Designing a nanobody against MqsR

How can a binder hold a site made mostly of loops? Loops offer exposed backbone groups and polar side chains that water already satisfies, so a binder must replace those hydrogen bonds while fitting closely against the nonpolar surface between them. Our target is the mRNA interferase MqsR from Oxalobacteraceae, and our binder is a nanobody. All structures and outcomes here are computed, so take every effect on binding as a prediction.

Target sequence: MTNYITPTHDLAQMIALIKQDKYKTTKVAREGATQLGLTHDEMIAVVVDLPRVGKFYKTMESDNNPGHWMDVYHTQTQAGADVYLKLMIQNGVLIVSFKEL

Starting nanobody: QVQLVESGGGSVQAGGSLRLSCAASGNISSIYDLGWFRQGPGKEREGVASINWSTGNTYYTDSVKGRFTISQDNAKNTIYLQMNSLKPEDTAMYFCAGRNLKVGSNGNPTIKSYWGRGTQVTVSS

Predicted complex (target, then binder):
């Protein structure tokens, strides 16, 4: 699989949309946050803190939706757990994955 | 359609330098980014460096940071890869790749990608 090293989505735009409550989470992302011991609000706080803490890792095309790309960041929870965080713009922001590295 | 044409490949000894060029033509009004990928013998294709067309932001894979520099000439729709301090492990076919972005009325982006034919870089010890 060929991964691009340039983000697909503007991070500041994604954060602005999330702060306007224009976002959704997948079941997989919610389960991953729960496994890390985070409440919903704590999970969203980690996502909103991406500009300060996160490091862009890769962008990848969806196998099921050609032409739609998802950005992956590595970041940390407040407690210091390393997180793999995948998100995209799709009718607001879709938080696709949130899981421990 | 978008056409990407690479040039500047060749053979050098370790420690040497090369400069690759990639000229974009055709329907280029929606270019989102351009960049370089490489594929060495028996390896998967990997991203090397890329540049966001509108912002000029650059991105590099860790193994080339400090040695390679990507730049753009917007007037010529061309990007360059200056490769310094070359190592034998940099030997690969180097491909220019680009992505066009279309944003729908609902704000949802879609991407179409384009690839050049590649140019060979060989670094001997």

Numbering runs sequentially along each chain, without an antibody scheme. The site joins the target's N-terminal stretch, T2 to H9, with its G67 to W69 and I89 to N91 segments. The nanobody meets it with its three binding loops, CDR1, CDR2 and CDR3, and with framework residues F37 and W115. Every replacement is in the binder, and each candidate is made from, and compared with, the best design so far.

1. Q: True or false: P109→V with S113→Y, both in CDR3, weakens binding. A: True, it is predicted to be far weaker. P109 rests against the target's H9 and I89, while S113 only grazes the target's Y4. The candidate has no reliable modelled pose. Losing proline's rigidity or adding tyrosine's bulk could each be responsible.

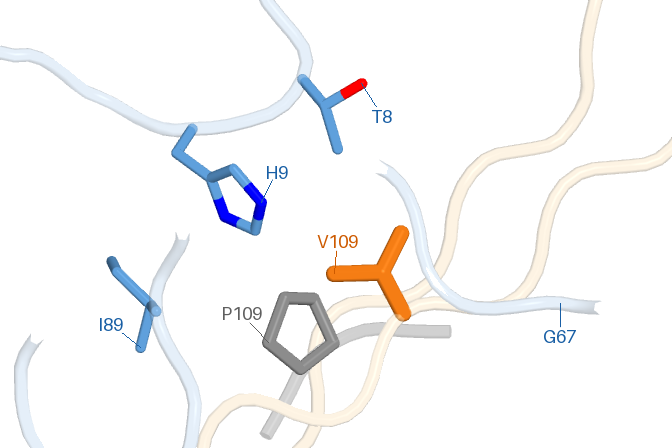
P109→V near the target's H9 and I89, with the old side chain gray, the new one orange and target residues blue. These views use one predicted model apiece and draw its polar contacts as dashes; the description keeps to bonds found in a majority of the models.

2. Q: Is Y32→R with D33→E, in CDR1, worth pursuing? A: No, it is predicted to bind far worse. Y32 lies against the target's T8 and hydrogen-bonds to the backbone of P7 and T8, while D33 touches the target's T6. Long, flexible, charged replacements may fit this stretch poorly, but no dependable pose emerges to show it.

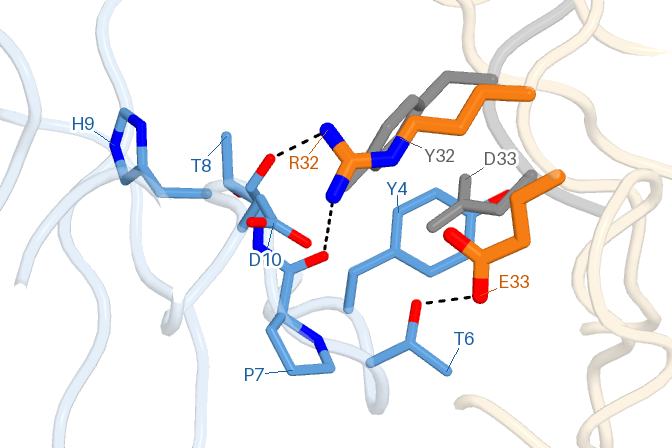
Y32→R and D33→E beside the target's T6, P7 and T8.

3. Q: What is the expected effect of R99→Y, in CDR3? A: A large loss of binding. R99 packs against the target's Y4 and W69 and hydrogen-bonds to T8 and the backbone of T6. Tyrosine could stack with those rings but probably cannot reproduce arginine's spread of hydrogen-bond donors. Its placement is uncertain.

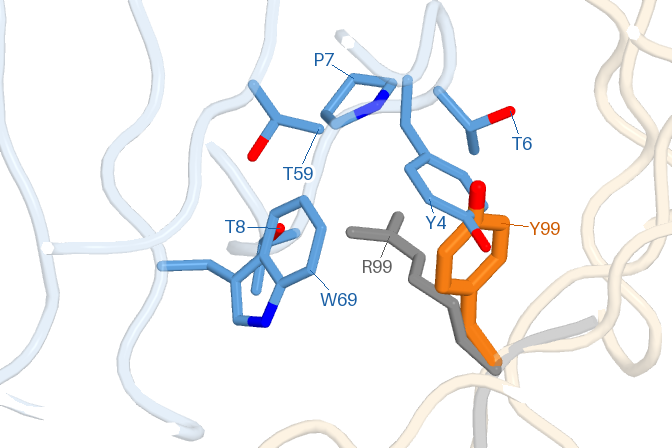
R99→Y laid onto the earlier design's pose, near the target's Y4, T6, T8 and W69.

4. Q: Would I111→E, in CDR3, hurt the binder's grip? A: Yes, the predicted grip is far weaker. I111 sits against the target's T8 and W69, and its backbone hydrogen-bonds to that of the target's G67. The model cannot settle on a pose; plausibly, a carboxylate is costly to bury beside tryptophan.

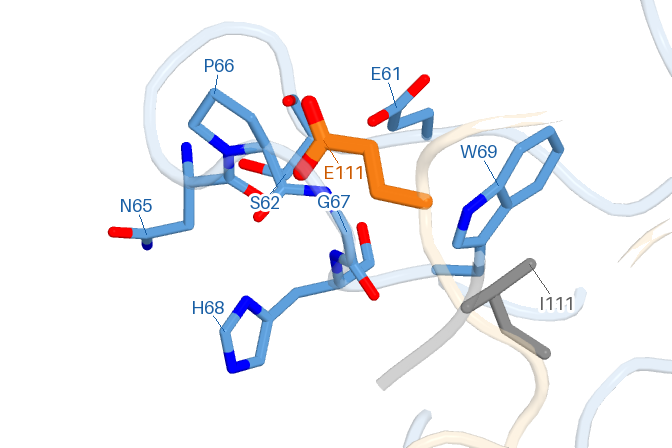
I111→E laid onto the earlier design's pose, near the target's E61, G67 and W69.

5. Q: True or false: Y59→R, in CDR2, weakens binding. A: True, and the predicted loss is large. The binder's Y59 covers the target's I5, T6 and P7. With no trustworthy new pose, we can only infer that a flat ring suits this largely nonpolar patch better than a charged chain.

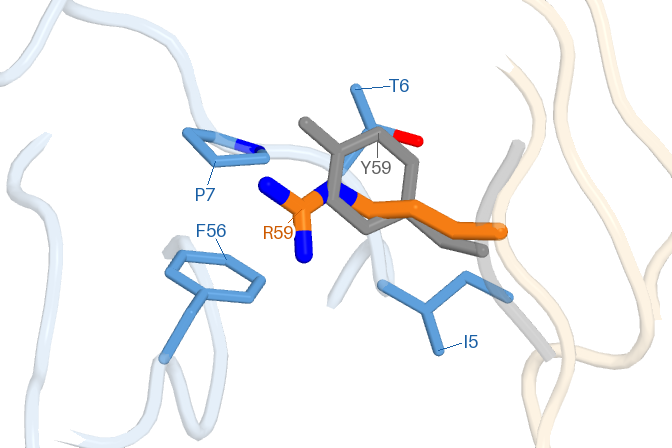
Y59→R beside the target's I5, T6 and P7.

6. Q: Is R99→E worth pursuing? A: No, computed binding is far worse, and the pose is unresolved. Arginine donates hydrogen bonds around the target's T6 and T8. Glutamate is shorter, oppositely charged and an acceptor, so it is unlikely to serve the same partners.

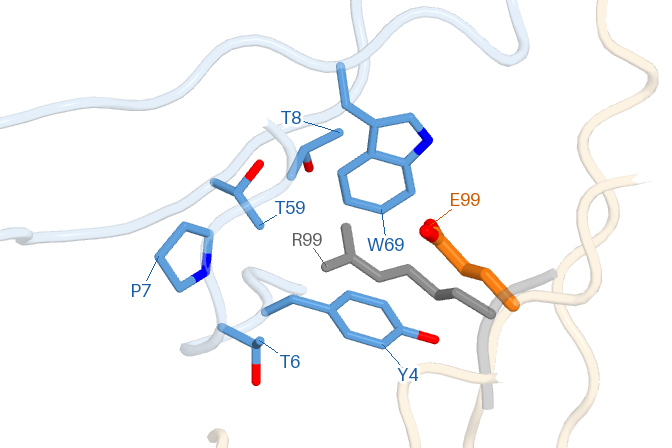
R99→E laid onto the earlier design's pose, near the target's Y4, T6, T8 and W69.

7. Q: What should we expect from Y32→Q with Y59→V? A: Weaker predicted binding. The pair removes aromatic rings that lie along the target from I5 to T8. Glutamine can still hydrogen-bond and valine is still nonpolar, but both offer less surface. Lacking a firm pose, we cannot divide the blame.

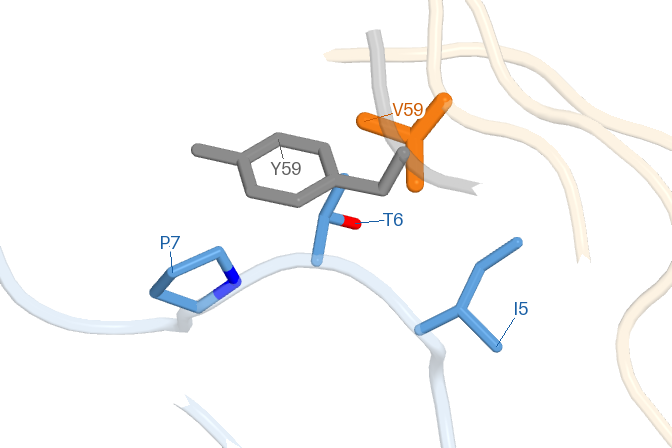
Y59→V beside the target's I5, T6 and P7.

8. Q: Would N108→L with S113→V, in CDR3, hurt the grip? A: Yes, it is predicted to weaken. N108 contacts the target's Q90 and N91 and hydrogen-bonds to N91, including its backbone. Leucine has a similar size but no polar group, which may explain the loss. However, valine at 113 could contribute, and the pose is uncertain.

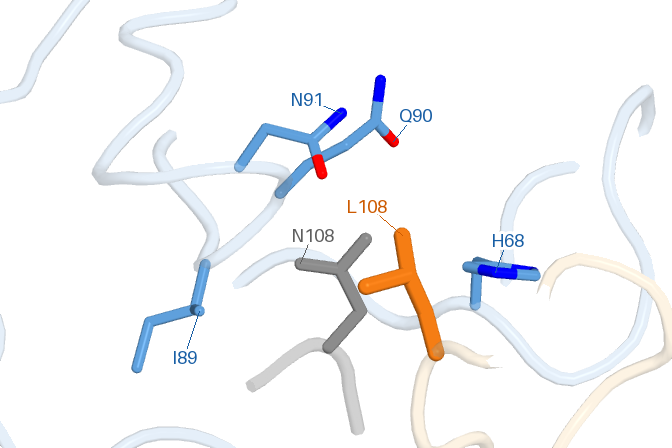
N108→L laid onto the earlier design's pose, near the target's I89, Q90 and N91.

9. Q: True or false: S50→N in CDR2 with I111→T weakens binding. A: True, by prediction. S50 hydrogen-bonds to the target's T6, where asparagine needs more room. Threonine brings a hydroxyl to the spot where I111 meets the target's W69. Either might disturb the fit; the new contacts cannot be placed reliably.

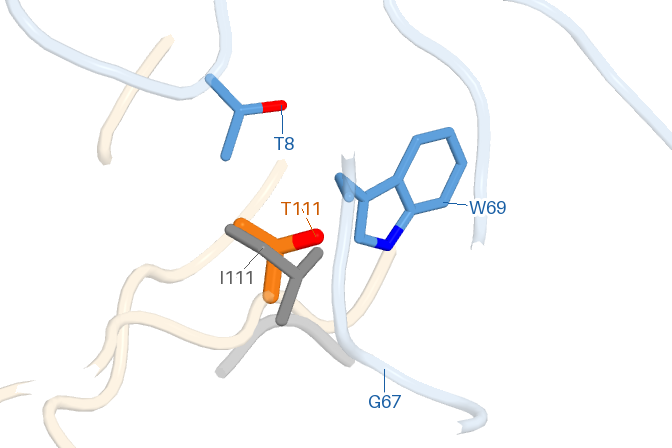
I111→T near the target's T8, G67 and W69.

10. Q: Is S50→D with T110→V, in CDR3, worth pursuing? A: No, it is expected to bind worse, and it yields no convincing pose. Aspartate adds bulk and charge beside the target's T6. Valine keeps the shape of T110, which touches the target's H68, but lacks its hydroxyl. Crowding at 50 is one possible cause.

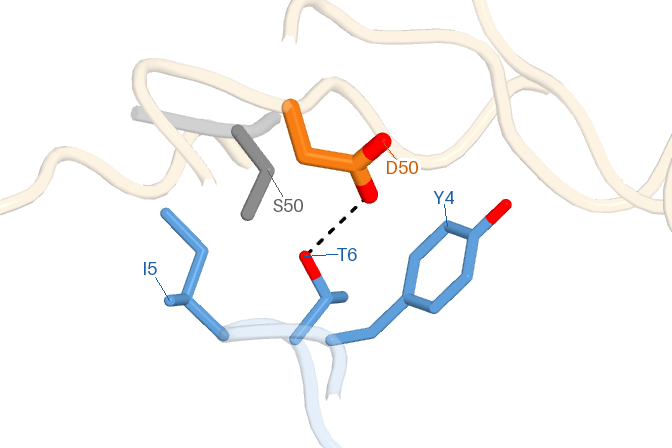
S50→D beside the target's Y4, I5 and T6.

11. Q: What is the expected effect of R99→W? A: Binding falls sharply, with no well-defined pose. Tryptophan offers ample surface to the target's Y4 and W69, but it is rigid and a limited donor. Alongside tyrosine and glutamate, it suggests that this position needs arginine's combination of reach, packing and hydrogen bonding.

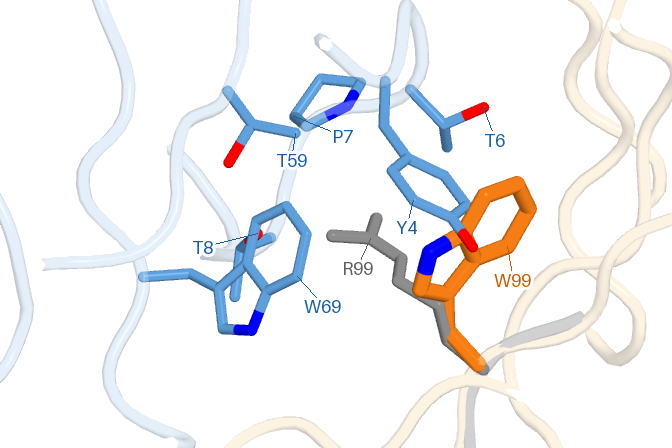
R99→W laid onto the earlier design's pose, near the target's Y4, T6, T8 and W69.

12. Q: Would I111→V hurt the grip? A: No, it is predicted to improve it greatly. Valine keeps the backbone hydrogen bond to the target's G67 and the packing on W69 but gives up T8. The binder's F37 also loses touch with the target's N3. Those losses do not explain a gain; perhaps a nonpolar side chain one carbon smaller lets the loop seat better. V111 is carried forward in the best design so far.

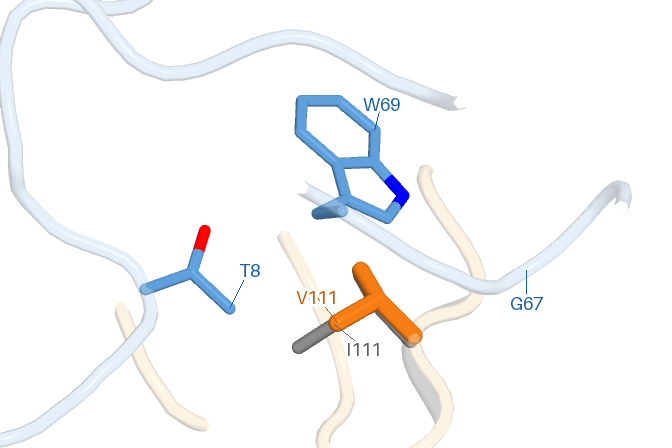
I111→V near the target's T8, G67 and W69.

13. Q: True or false: Y32→H with T110→N weakens binding. A: True, the model predicts a loss. H32 still touches the target's T8 but lacks tyrosine's hydrogen bonds to the backbone, and N110 rests on the target's G67 instead of H68. The binder's R99 also loses a hydrogen bond that the best design so far makes to the target's P7 backbone. Thinner hydrogen bonding is a likely cause.

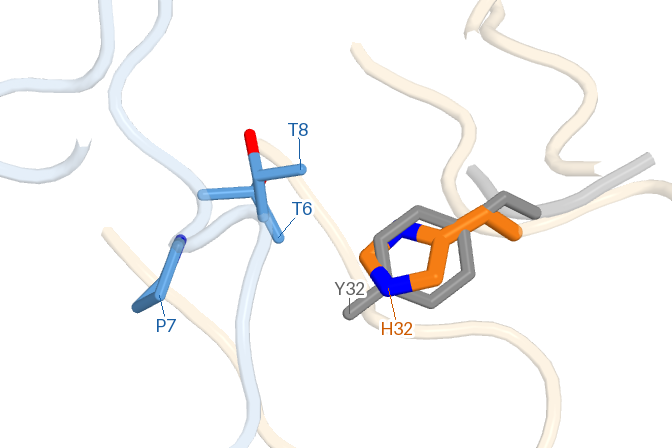
Y32→H beside the target's T6, P7 and T8.

14. Q: Is P109→R with V111→S worth pursuing? A: No, predicted binding is far worse. R109 leaves the target's I89, keeps H9 and reaches T8, hydrogen-bonding to its backbone. S111 keeps the bond to the target's G67 and trades packing on W69 for a hydrogen bond. Elsewhere, the binder's R99 loses its bond to the target's P7, and N108 loses one to N91. The new polar contacts apparently cannot repay these losses.

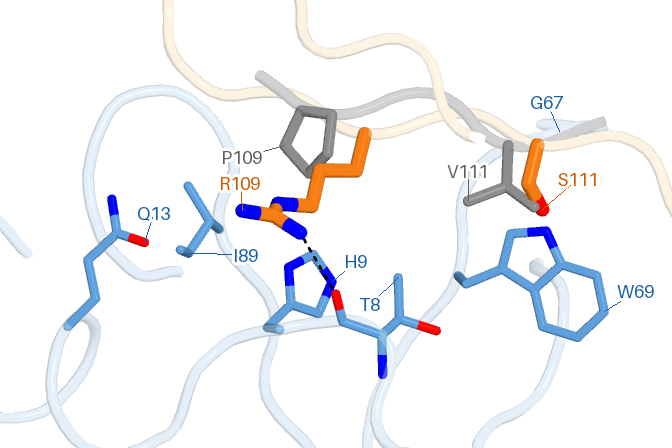
P109→R and V111→S among the target's T8, H9, W69 and I89.

15. Q: What should we expect from Y32→H with S113→E? A: Stronger predicted binding. H32 here both touches the target's T8 and hydrogen-bonds to its backbone. Where serine scarcely reached the target's Y4, E113 hydrogen-bonds to it and packs against W69, despite the like charge of the target's nearby E61. The binder's T110 also gains contact with the target's G67. Glutamate's reach is an appealing explanation, but neither replacement is tested alone. Both join the best design so far.

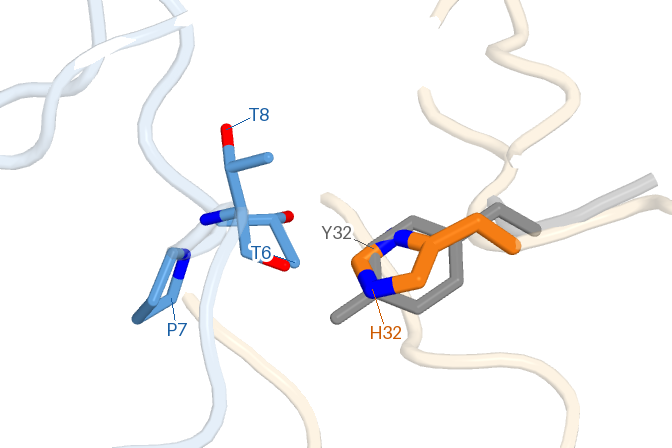
Y32→H with the target's T6, P7 and T8.

16. Q: Would Y59→L with G107→Y, in CDR3, hurt the grip? A: Yes, severely, according to the prediction. L59 keeps the target's I5 but no longer covers T6 and P7. Y107 only brushes the target's I89 and N91, adding little over glycine, while neighbouring N108 loses its hydrogen bonds to N91. The smaller cover and a disturbed loop may both count.

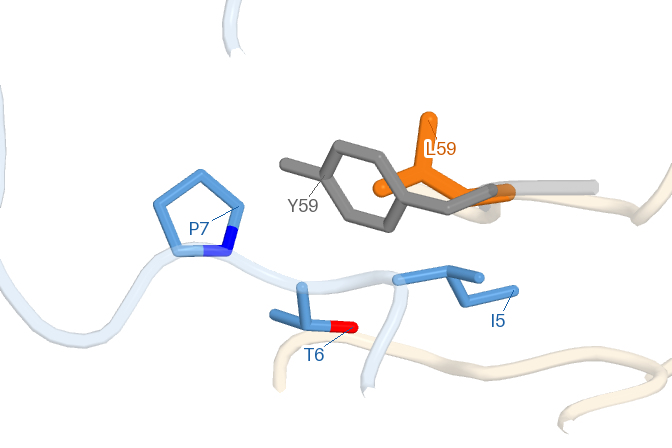
Y59→L beside the target's I5, T6 and P7.

17. Q: True or false: L101→I with V111→T, both in CDR3, weakens binding. A: True, computed binding is weaker. I101 packs against the target's T8, which leucine hardly reached, and T111 retains valine's contacts with the target's G67 and W69. The contacts do not explain the loss, though partly burying threonine's hydroxyl could cost energy.

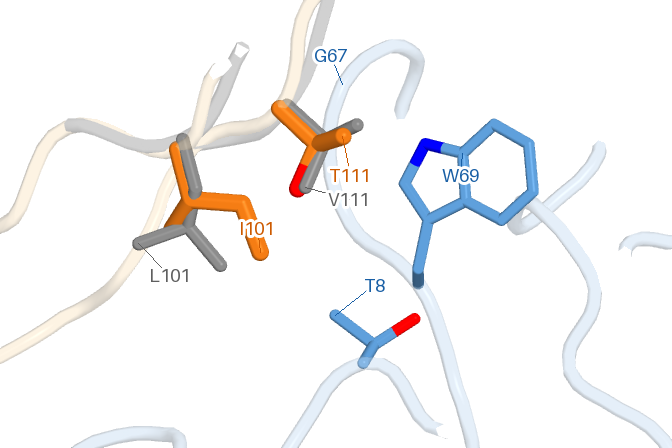
V111→T and L101→I near the target's T8, G67 and W69.

18. Q: Is G98→D with R99→G, in CDR3, worth pursuing? A: No, it is predicted to bind far worse, with no credible pose. Glycine removes the side chain that links the target's Y4, T6 to T8, and W69. Aspartate adds charge where G98 just skims Y4. Losing arginine is probably enough, given the other replacements at 99.

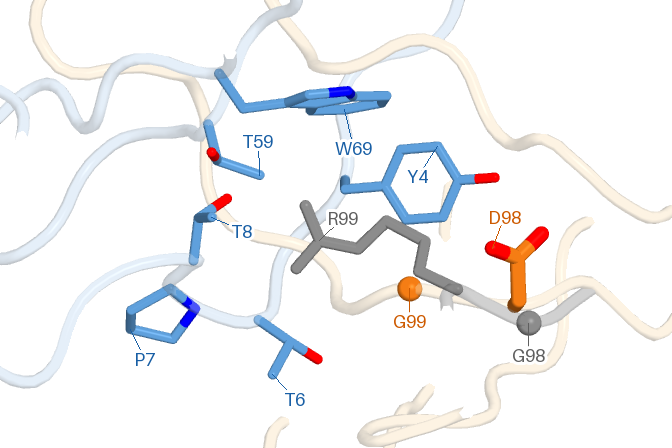
R99→G and G98→D laid onto the earlier design's pose, near the target's Y4, T6, T8 and W69.

19. Q: What is the expected effect of S50→G with N100→T, in CDR3? A: Binding is expected to improve. G50 gives up serine's hydrogen bond to the target's T6 and only lightly meets I5 and T6. Position 100 has no lasting target contact before or after, and the binder's P109 loses the target's H9. These contacts do not account for the gain; extra room at 50 or a changed loop shape might. Both replacements are kept.

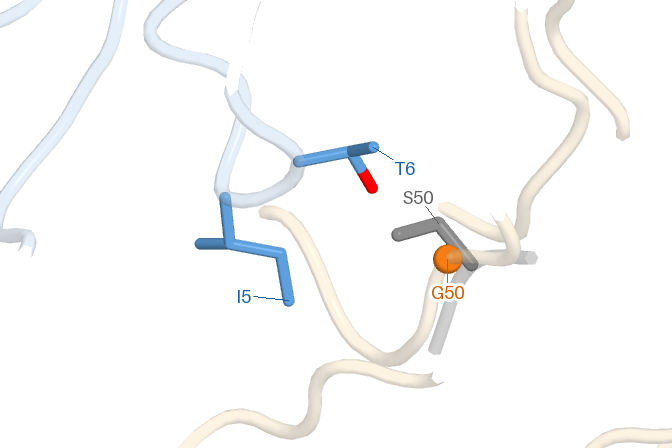
S50→G beside the target's I5 and T6.

The best design overall carries Y32→H, S50→G, N100→T, I111→V and S113→E. It is predicted to bind far better than the starting nanobody, and its interface is modelled with confidence.

Final nanobody: QVQLVESGGGSVQAGGSLRLSCAASGNISSIHDLGWFRQGPGKEREGVAGINWSTGNTYYTDSVKGRFTISQDNAKNTIYLQMNSLKPEDTAMYFCAGRTLKVGSNGNPTVKEYWGRGTQVTVSS

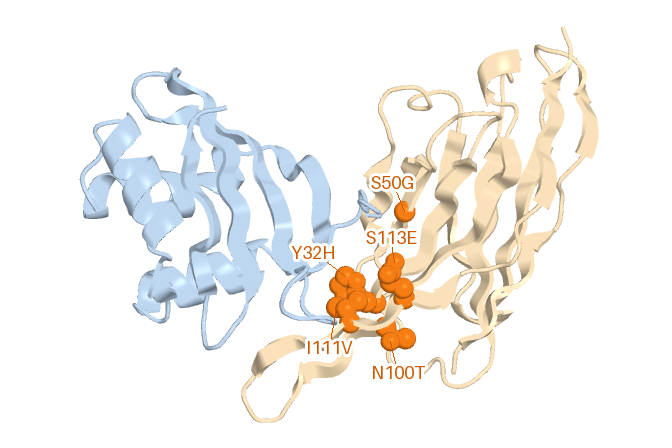
The whole final complex, with the target pale blue, the binder pale orange and side chains that differ from the start as orange spheres.

So what does this target want? The predictions favor arginine at binder position 99, packing against the target's Y4 and W69 and hydrogen-bonding along T6 to T8. They favor tyrosine at 59 over the target's I5 to P7, and a compact, nonpolar valine at 111 against W69, its backbone bonded to G67. On evidence from paired replacements, they also favor a hydrogen-bonding ring at 32 beside the target's T8, asparagine at 108 for N91, proline at 109 against I89, glutamate at 113 reaching Y4, and a very small residue at 50. The binder's D33, F37, T110 and W115 complete the interface.

The predictions argue against replacing R99, trading away the ring at 59 or putting charge at 111. More tentatively, they discourage a hydroxyl at 111, larger residues at 50, and changes around 107 to 109 that cost the hydrogen bonds to the target's N91.